A phenylalanine on a β-strand, its ring available for packing, marked the site addressed by this 92-residue minibinder. The target was a Nocardia protein containing an Activator of Hsp90 ATPase homologue 1/2-like C-terminal domain.

Target sequence: MATTRIGTHINAPRSTVYRLLLDGDAVGAWMVPDGMTSEVHRFEPVEGGSFSITITYDASTDAGDTDLQHDAYFGTFRSLVPDEQVVEVLEFVTVRPEMTGAQSVTFTLTDVDGGTLLDVLHEGVPPGLGLADNEGTWQIALTKLASLAERGTID

Starting binder: SLPKEEREKLLQELAELVTKEYLAFRERNPDFFASAKTEKELDEMIEFVGLGLIFSKYETDPKFSEVTREIEANPAIYQQAMERLIRLVKQN

Computed backbone of the complex, before any changes:
Amino acid sequence: MATTRIGTHINAPRSTVYRLLLDGDAVGAWMVPDGMTSEVHRFEPVEGGSFSITITYDASTDAGDTDLQHDAYFGTFRSLVPDEQVVEVLEFVTVRPEMTGAQSVTFTLTDVDGGTLLDVLHEGVPPGLGLADNEGTWQIALTKLASLAERGTID
Amino acid sequence: SLPKEEREKLLQELAELVTKEYLAFRERNPDFFASAKTEKELDEMIEFVGLGLIFSKYETDPKFSEVTREIEANPAIYQQAMERLIRLVKQN
């Protein structure tokens, strides 16, 4: 089990960033790897509320058969501190041992000059994800989140 | 595509295996599974978890790979698979 930590500066208020962390439609848009699609089945952004999401991508083999892969995960909002912190706990829906186990993601928001510093701490990262790959996936997602948040501050 | 009799046998066997995995998953994750408050939400949860489990393992299992591809490609076969799974899960 590994840990990934990524920080990013977002030129938007903490309240805007916090809202996007807890907006199911937004999460479907920003928290998805490039080239993939996300379906948000449940998203109840209250403490103890649940979420469930499927990521779909084309994993067709050299044999030529179409093979749409579906990576499903679910979790709960462990802690919600308005405009300051979101703690999620989650797990992949899988029997593959390299992908099993409880994970947590802590989003911490801090006021900084010109916007928000968002810190993401992802703990319990399954060995099947790979540290460099997980870090890259988060960086892409956070770039999308920043873009969404910053659109709300442009007049 | 599979002959009908063979498909129905494999769908039943798959549903039985996935039900066992679903129940183990439910036991380890009581808060998530308790979040389904209505029959519709329960059906949706069974479908969500069941599909995730199917595609995590059985799509590449030589015994089930063809029937899982049919589940993905054919809405009627998909519906049969989910109805079996829902029935078995609710019996346990």

That phenylalanine, the target's Phe74, lay near a target loop carrying Val93, Thr94 and Val95, and the binder covered both mainly with its first three helices. Every structure here was computed, and every effect on binding was a prediction rather than a measurement.

The first variant put isoleucine in place of the binder's Phe48, a helix 3 residue that rested on the target's His41, Ser52, Ile53, Ala72, Tyr73, Phe74 and Val93. It was expected to be a far weaker binder than the start. Isoleucine reached only His41, suggesting that a short, branched side chain could not span the strands as the ring had.

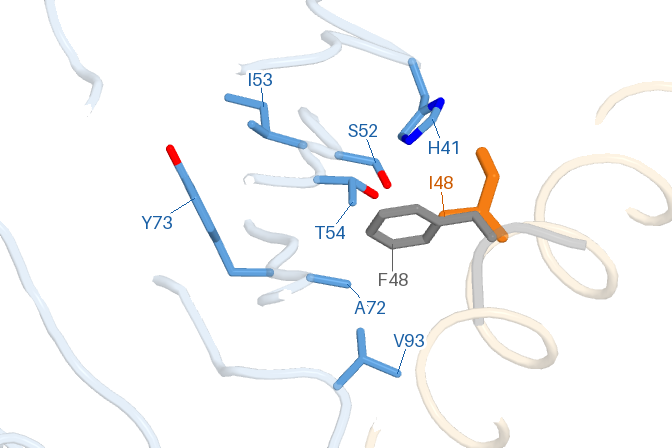
Isoleucine (orange) in place of Phe48 (gray), with target residues including His41, Ser52 and Tyr73 in blue. Here and below, any dashes link polar atoms that lie close in one sampled model; only those that persist from model to model count as bonds in the text.

Next came histidine in place of Glu21, which lay against the target's Val95 from helix 1. This variant was expected to be a stronger binder and became the current lead. Histidine kept the Val95 contact, while binder Asn29 gained a hydrogen bond to target Glu91 and binder Phe33 met target Phe74. A largely neutral ring may have suited the nonpolar valine better than a carboxylate did.

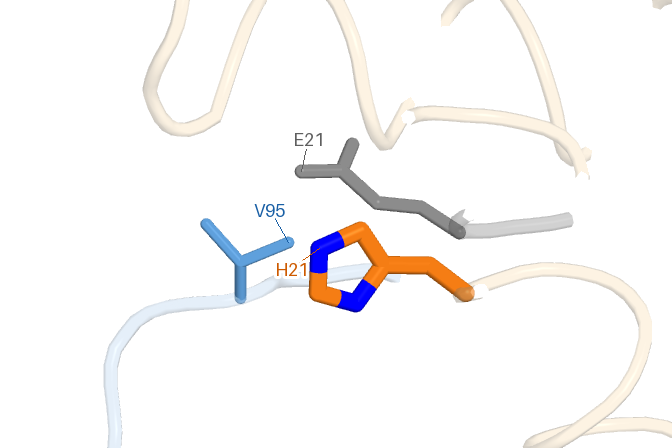
Histidine in place of Glu21, beside the target's Val95.

With His21 carried forward, phenylalanine was tried in place of Leu53, a helix 3 residue touching the target's Val93 and Thr94. A weaker binder than the current lead was expected. The ring also reached Val95, but binder Arg28 and Asn29 lost their polar links to target Glu91, and binder Phe33 left target Phe74. The extra bulk possibly disturbed how the binder sat on the loop.

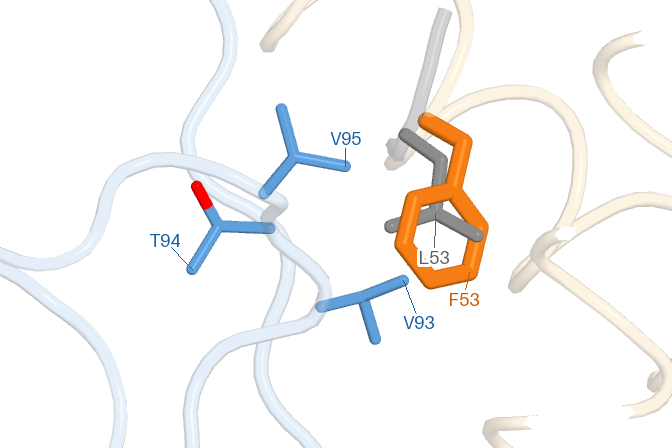
Phenylalanine in place of Leu53, with the target's Val93, Thr94 and Val95.

In helix 2, glutamate went in place of Asp31, which only grazed the target's Thr76. Predicted binding was about the same, and the mutation was not kept. The longer side chain carried the same charge and still made only marginal contact.

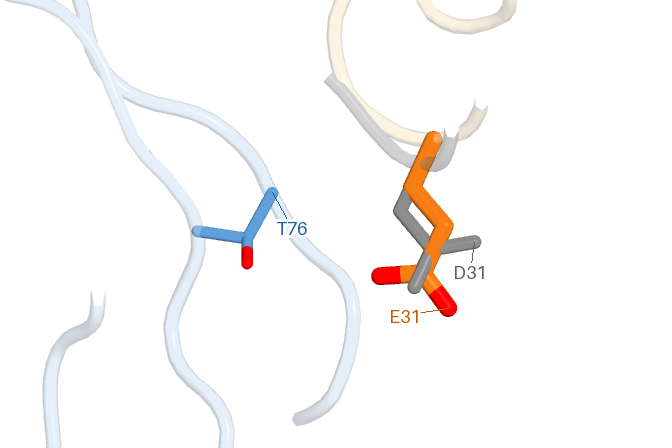
Glutamate in place of Asp31, near the target's Thr76.

Histidine in place of Val49 altered a helix 3 position that brushed the target's Val93. The variant was expected to bind about as well as the current lead, which stayed. Histidine settled against target Phe74 and Val93, and binder Phe32 traded target Ser52 for Thr76. The added contact brought no evident benefit.

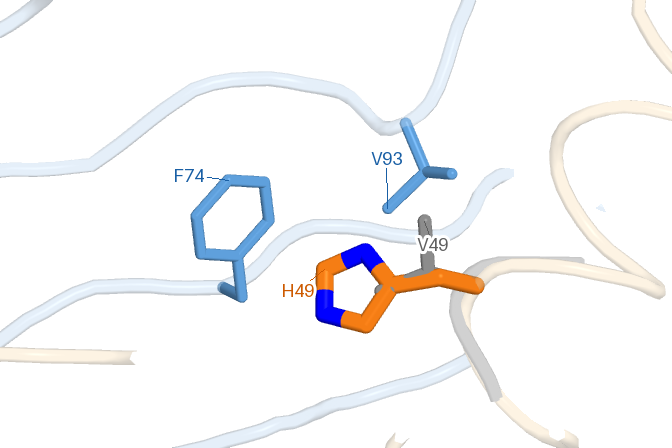
Histidine in place of Val49, with the target's Phe74 and Val93.

Another variant carried isoleucine in place of Phe32, whose ring extended from helix 2 across the target's Ser50, Ser52, Phe74 and Gly75. It was expected to be a weaker binder. Isoleucine held Phe74 and Gly75 but lost the serines, while binder Val49 gained contact with target Phe74 and Val93. Its particular shape may have fitted poorly, though the contacts alone did not establish the cause.

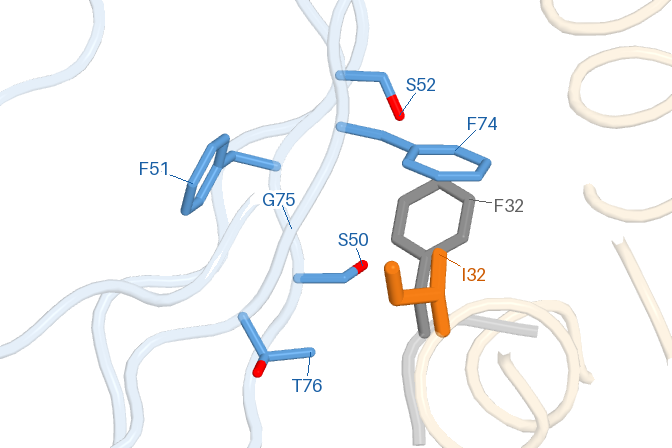
Isoleucine in place of Phe32, with target residues including Ser50, Ser52, Phe74 and Gly75.

Tryptophan was then put in place of Phe25, which sat in helix 1 against the target's Phe74, Glu91 and Val93. The expectation was a much weaker binder. The indole touched Val93 and Thr94 and no longer met Phe74 or Glu91, probably because it was too large for the space between strands and loop.

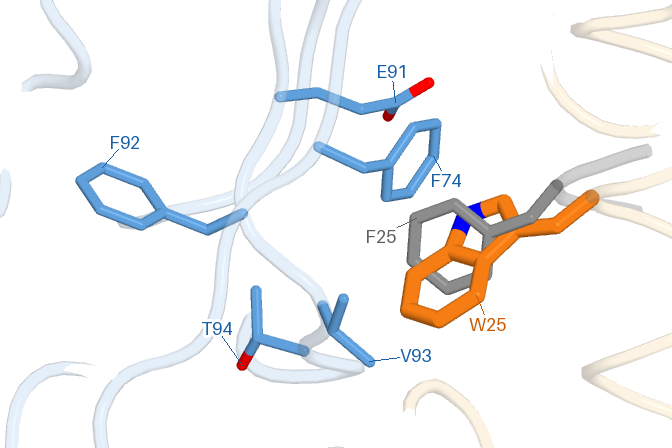
Tryptophan in place of Phe25, with the target's Phe74 and Glu91 through Thr94.

In a binder loop, methionine went in place of Ala36, which scarcely reached the target's Arg42. This was expected to make a weaker binder. Methionine lay against Arg42, but binder Phe32 lost target Ser52. Confining a long, flexible side chain beside a charged residue may have cost more than the packing returned.

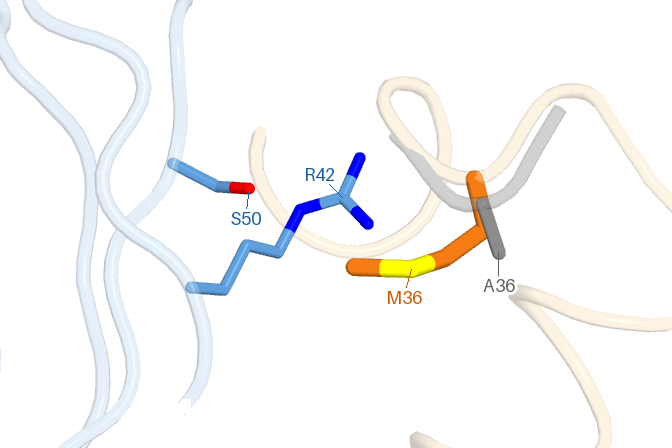
Methionine in place of Ala36, near the target's Arg42 and Ser50.

Aspartate in place of Leu53 brought a charge to the position resting on the target's Val93 and Thr94. The variant was expected to be a weaker binder than the current lead. Aspartate formed a salt bridge with target Arg96, hydrogen bonds to Thr94 and the Val95 backbone, and a backbone-to-backbone bond with Val93. Meanwhile, binder Ser56 lost its own bond to the Val95 backbone. The new polar contacts probably did not repay the removal of water from a carboxylate and the loss of leucine's nonpolar fit.

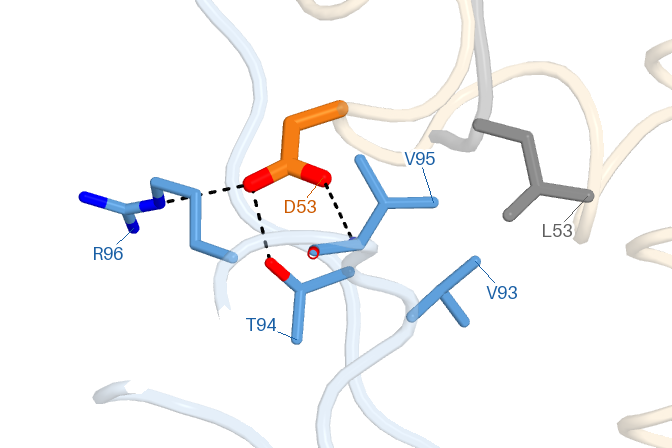
Aspartate in place of Leu53, with the earlier binder laid onto the new pose beside the target's Val93 through Arg96.

Leucine was tested in place of Phe33, a helix 2 residue leaning on the target's Phe74. Little change in binding was expected, and the current lead stood. Leucine made no lasting target contact, and binder Phe25, Arg28 and Asn29 all lost their contacts with target Glu91. These interactions therefore seemed dispensable in this design.

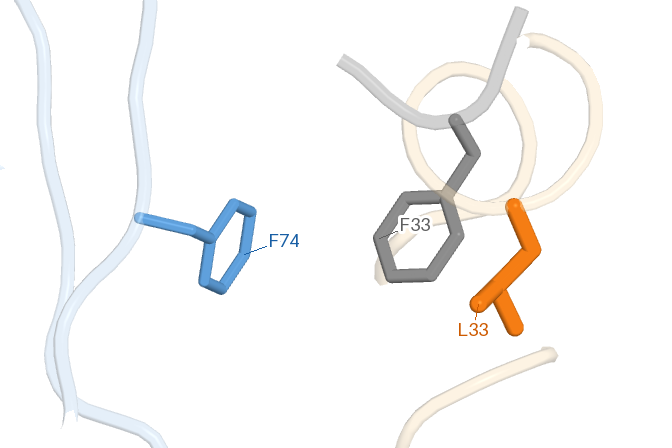
Leucine in place of Phe33, near the target's Phe74.

Valine in place of Phe32 revisited the ring covering the target's Ser50, Ser52, Phe74 and Gly75. This variant was expected to be a comparable binder and was not carried forward. Like isoleucine, valine kept only Phe74 and Gly75, while binder Val49 met target Phe74 and Val93. The ring thus appeared not to be essential, and the packing did not explain why valine and isoleucine fared differently.

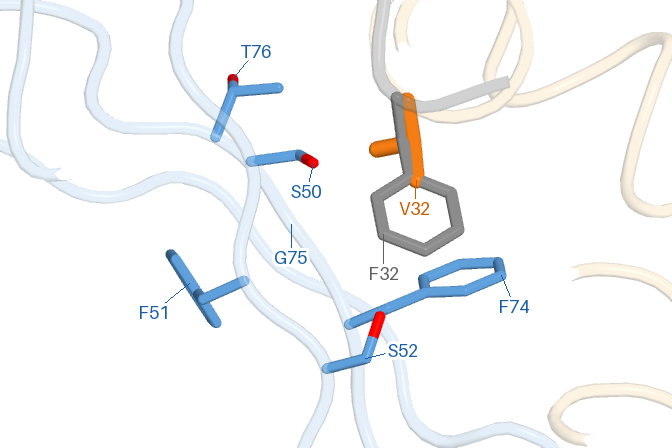
Valine in place of Phe32, with target residues including Ser50, Ser52, Phe74 and Gly75.

Alanine went in place of Phe48, which spanned the target's strands at His41, Ser52, Ile53 and Ala72 through Phe74 and also reached Val93. A far weaker binder was expected. Alanine touched only His41, and the binder shifted on the target. Binder Phe55 gained a backbone hydrogen bond with target His70, binder Lys57 moved from target Val95 to Tyr57, and binder Ser56 let go of the target loop. Together with the isoleucine result at position 48, this suggested that the ring anchored the pose.

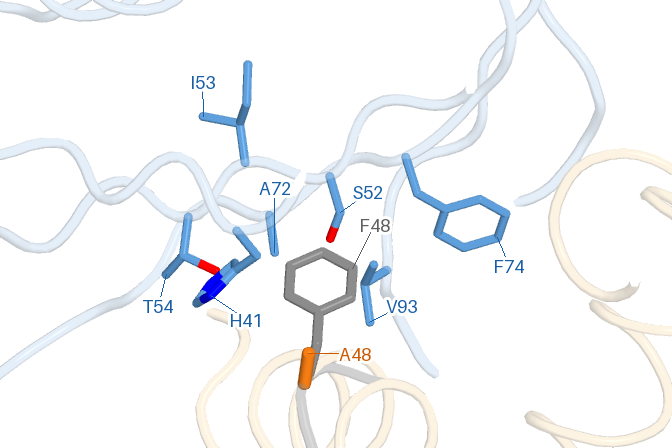
Alanine in place of Phe48, with target residues including His41, Ser52, Ala72 and Phe74.

The next mutation was histidine in place of Phe25, the helix 1 neighbour of the target's Phe74, Glu91 and Val93. The variant was expected to be a stronger binder and became the current lead, carrying both His21 and His25. Histidine preserved the packing and added hydrogen bonds to target Glu91 and the Thr94 backbone, while binder Leu53 gained target Val95. A compact ring with polar nitrogens apparently matched this partly nonpolar, partly polar spot.

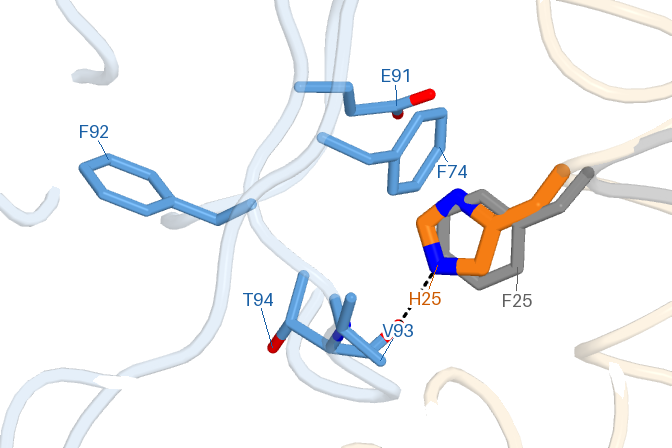
Histidine in place of Phe25, with the target's Phe74 and Glu91 through Thr94.

On that background, tryptophan was tried in place of Leu53, now touching the target's Val93, Thr94 and Val95. It was expected to give a much weaker binder. Tryptophan met the same residues, but binder His25 lost its bond to the Thr94 backbone, binder Phe48 lost Val93, and binder Ser56 lost its packing on Thr94. As with phenylalanine here, bulk probably pushed neighbouring residues off their contacts.

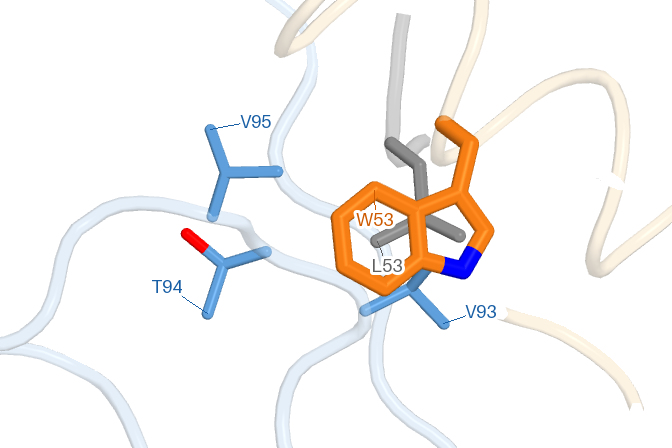
Tryptophan in place of Leu53, with the target's Val93, Thr94 and Val95.

Glutamine went in place of Glu72 in helix 4, which had touched the target's Leu68 at the start but had no persistent contact in the current lead. Expected binding was essentially unchanged, so glutamate stayed. Glutamine did not engage the target either, which likely made the charge unimportant.

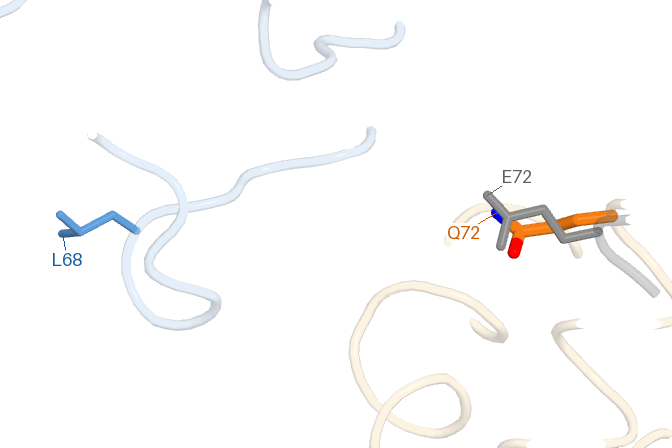
Glutamine in place of Glu72, with the target's Leu68.

Leucine in place of Phe55 changed a helix 3 residue that only skimmed the target's Gln69 in the current lead. The variant was expected to be a stronger binder, and the mutation was kept. Leucine nestled against target Leu68 and His70, suggesting that the smaller aliphatic side chain fitted this edge of the site more easily than the rigid ring.

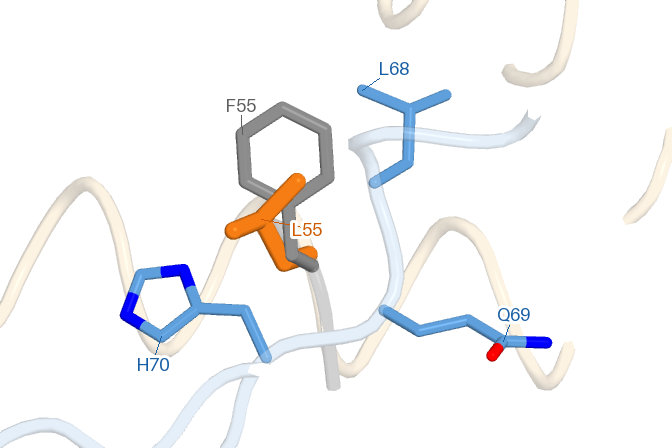
Leucine in place of Phe55, with the target's Leu68, Gln69 and His70.

That variant was the best overall, combining histidine in place of Glu21, histidine in place of Phe25 and leucine in place of Phe55. It was expected to be a far stronger binder than the start, and its interface was predicted with confidence.

Final binder: SLPKEEREKLLQELAELVTKHYLAHRERNPDFFASAKTEKELDEMIEFVGLGLILSKYETDPKFSEVTREIEANPAIYQQAMERLIRLVKQN

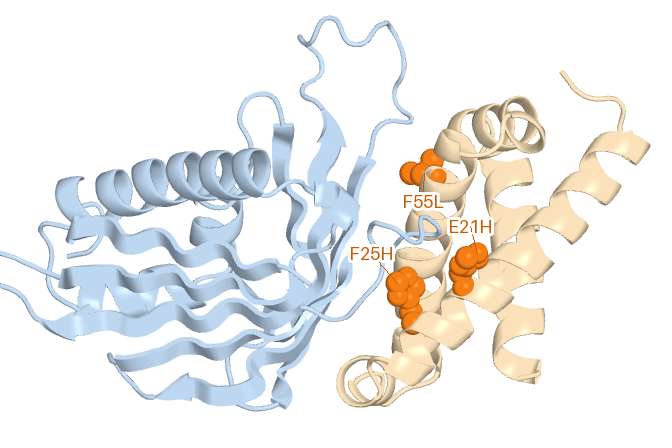
The whole final complex, with the target in pale blue, the binder in pale orange and the side chains that differ from the start as orange spheres.

For this target, the predictions favored a binder with phenylalanine at position 48 lying across the strands, and a compact, hydrogen-bonding histidine at 25 among target Phe74, Glu91 and Thr94. They preferred histidine to glutamate at 21 beside target Val95, leucine at 53 against target Val93 and Thr94, and leucine at 55 against target Leu68 and His70. Binder Ser56 hydrogen-bonded to the target loop in the best design, though it was never varied, and position 32 accepted phenylalanine or valine better than isoleucine. The predictions argued against shrinking position 48, placing tryptophan at 25, putting an aromatic ring or aspartate at 53, and lengthening 36 to methionine. Side chains sized to their space were favored over those that merely added contacts.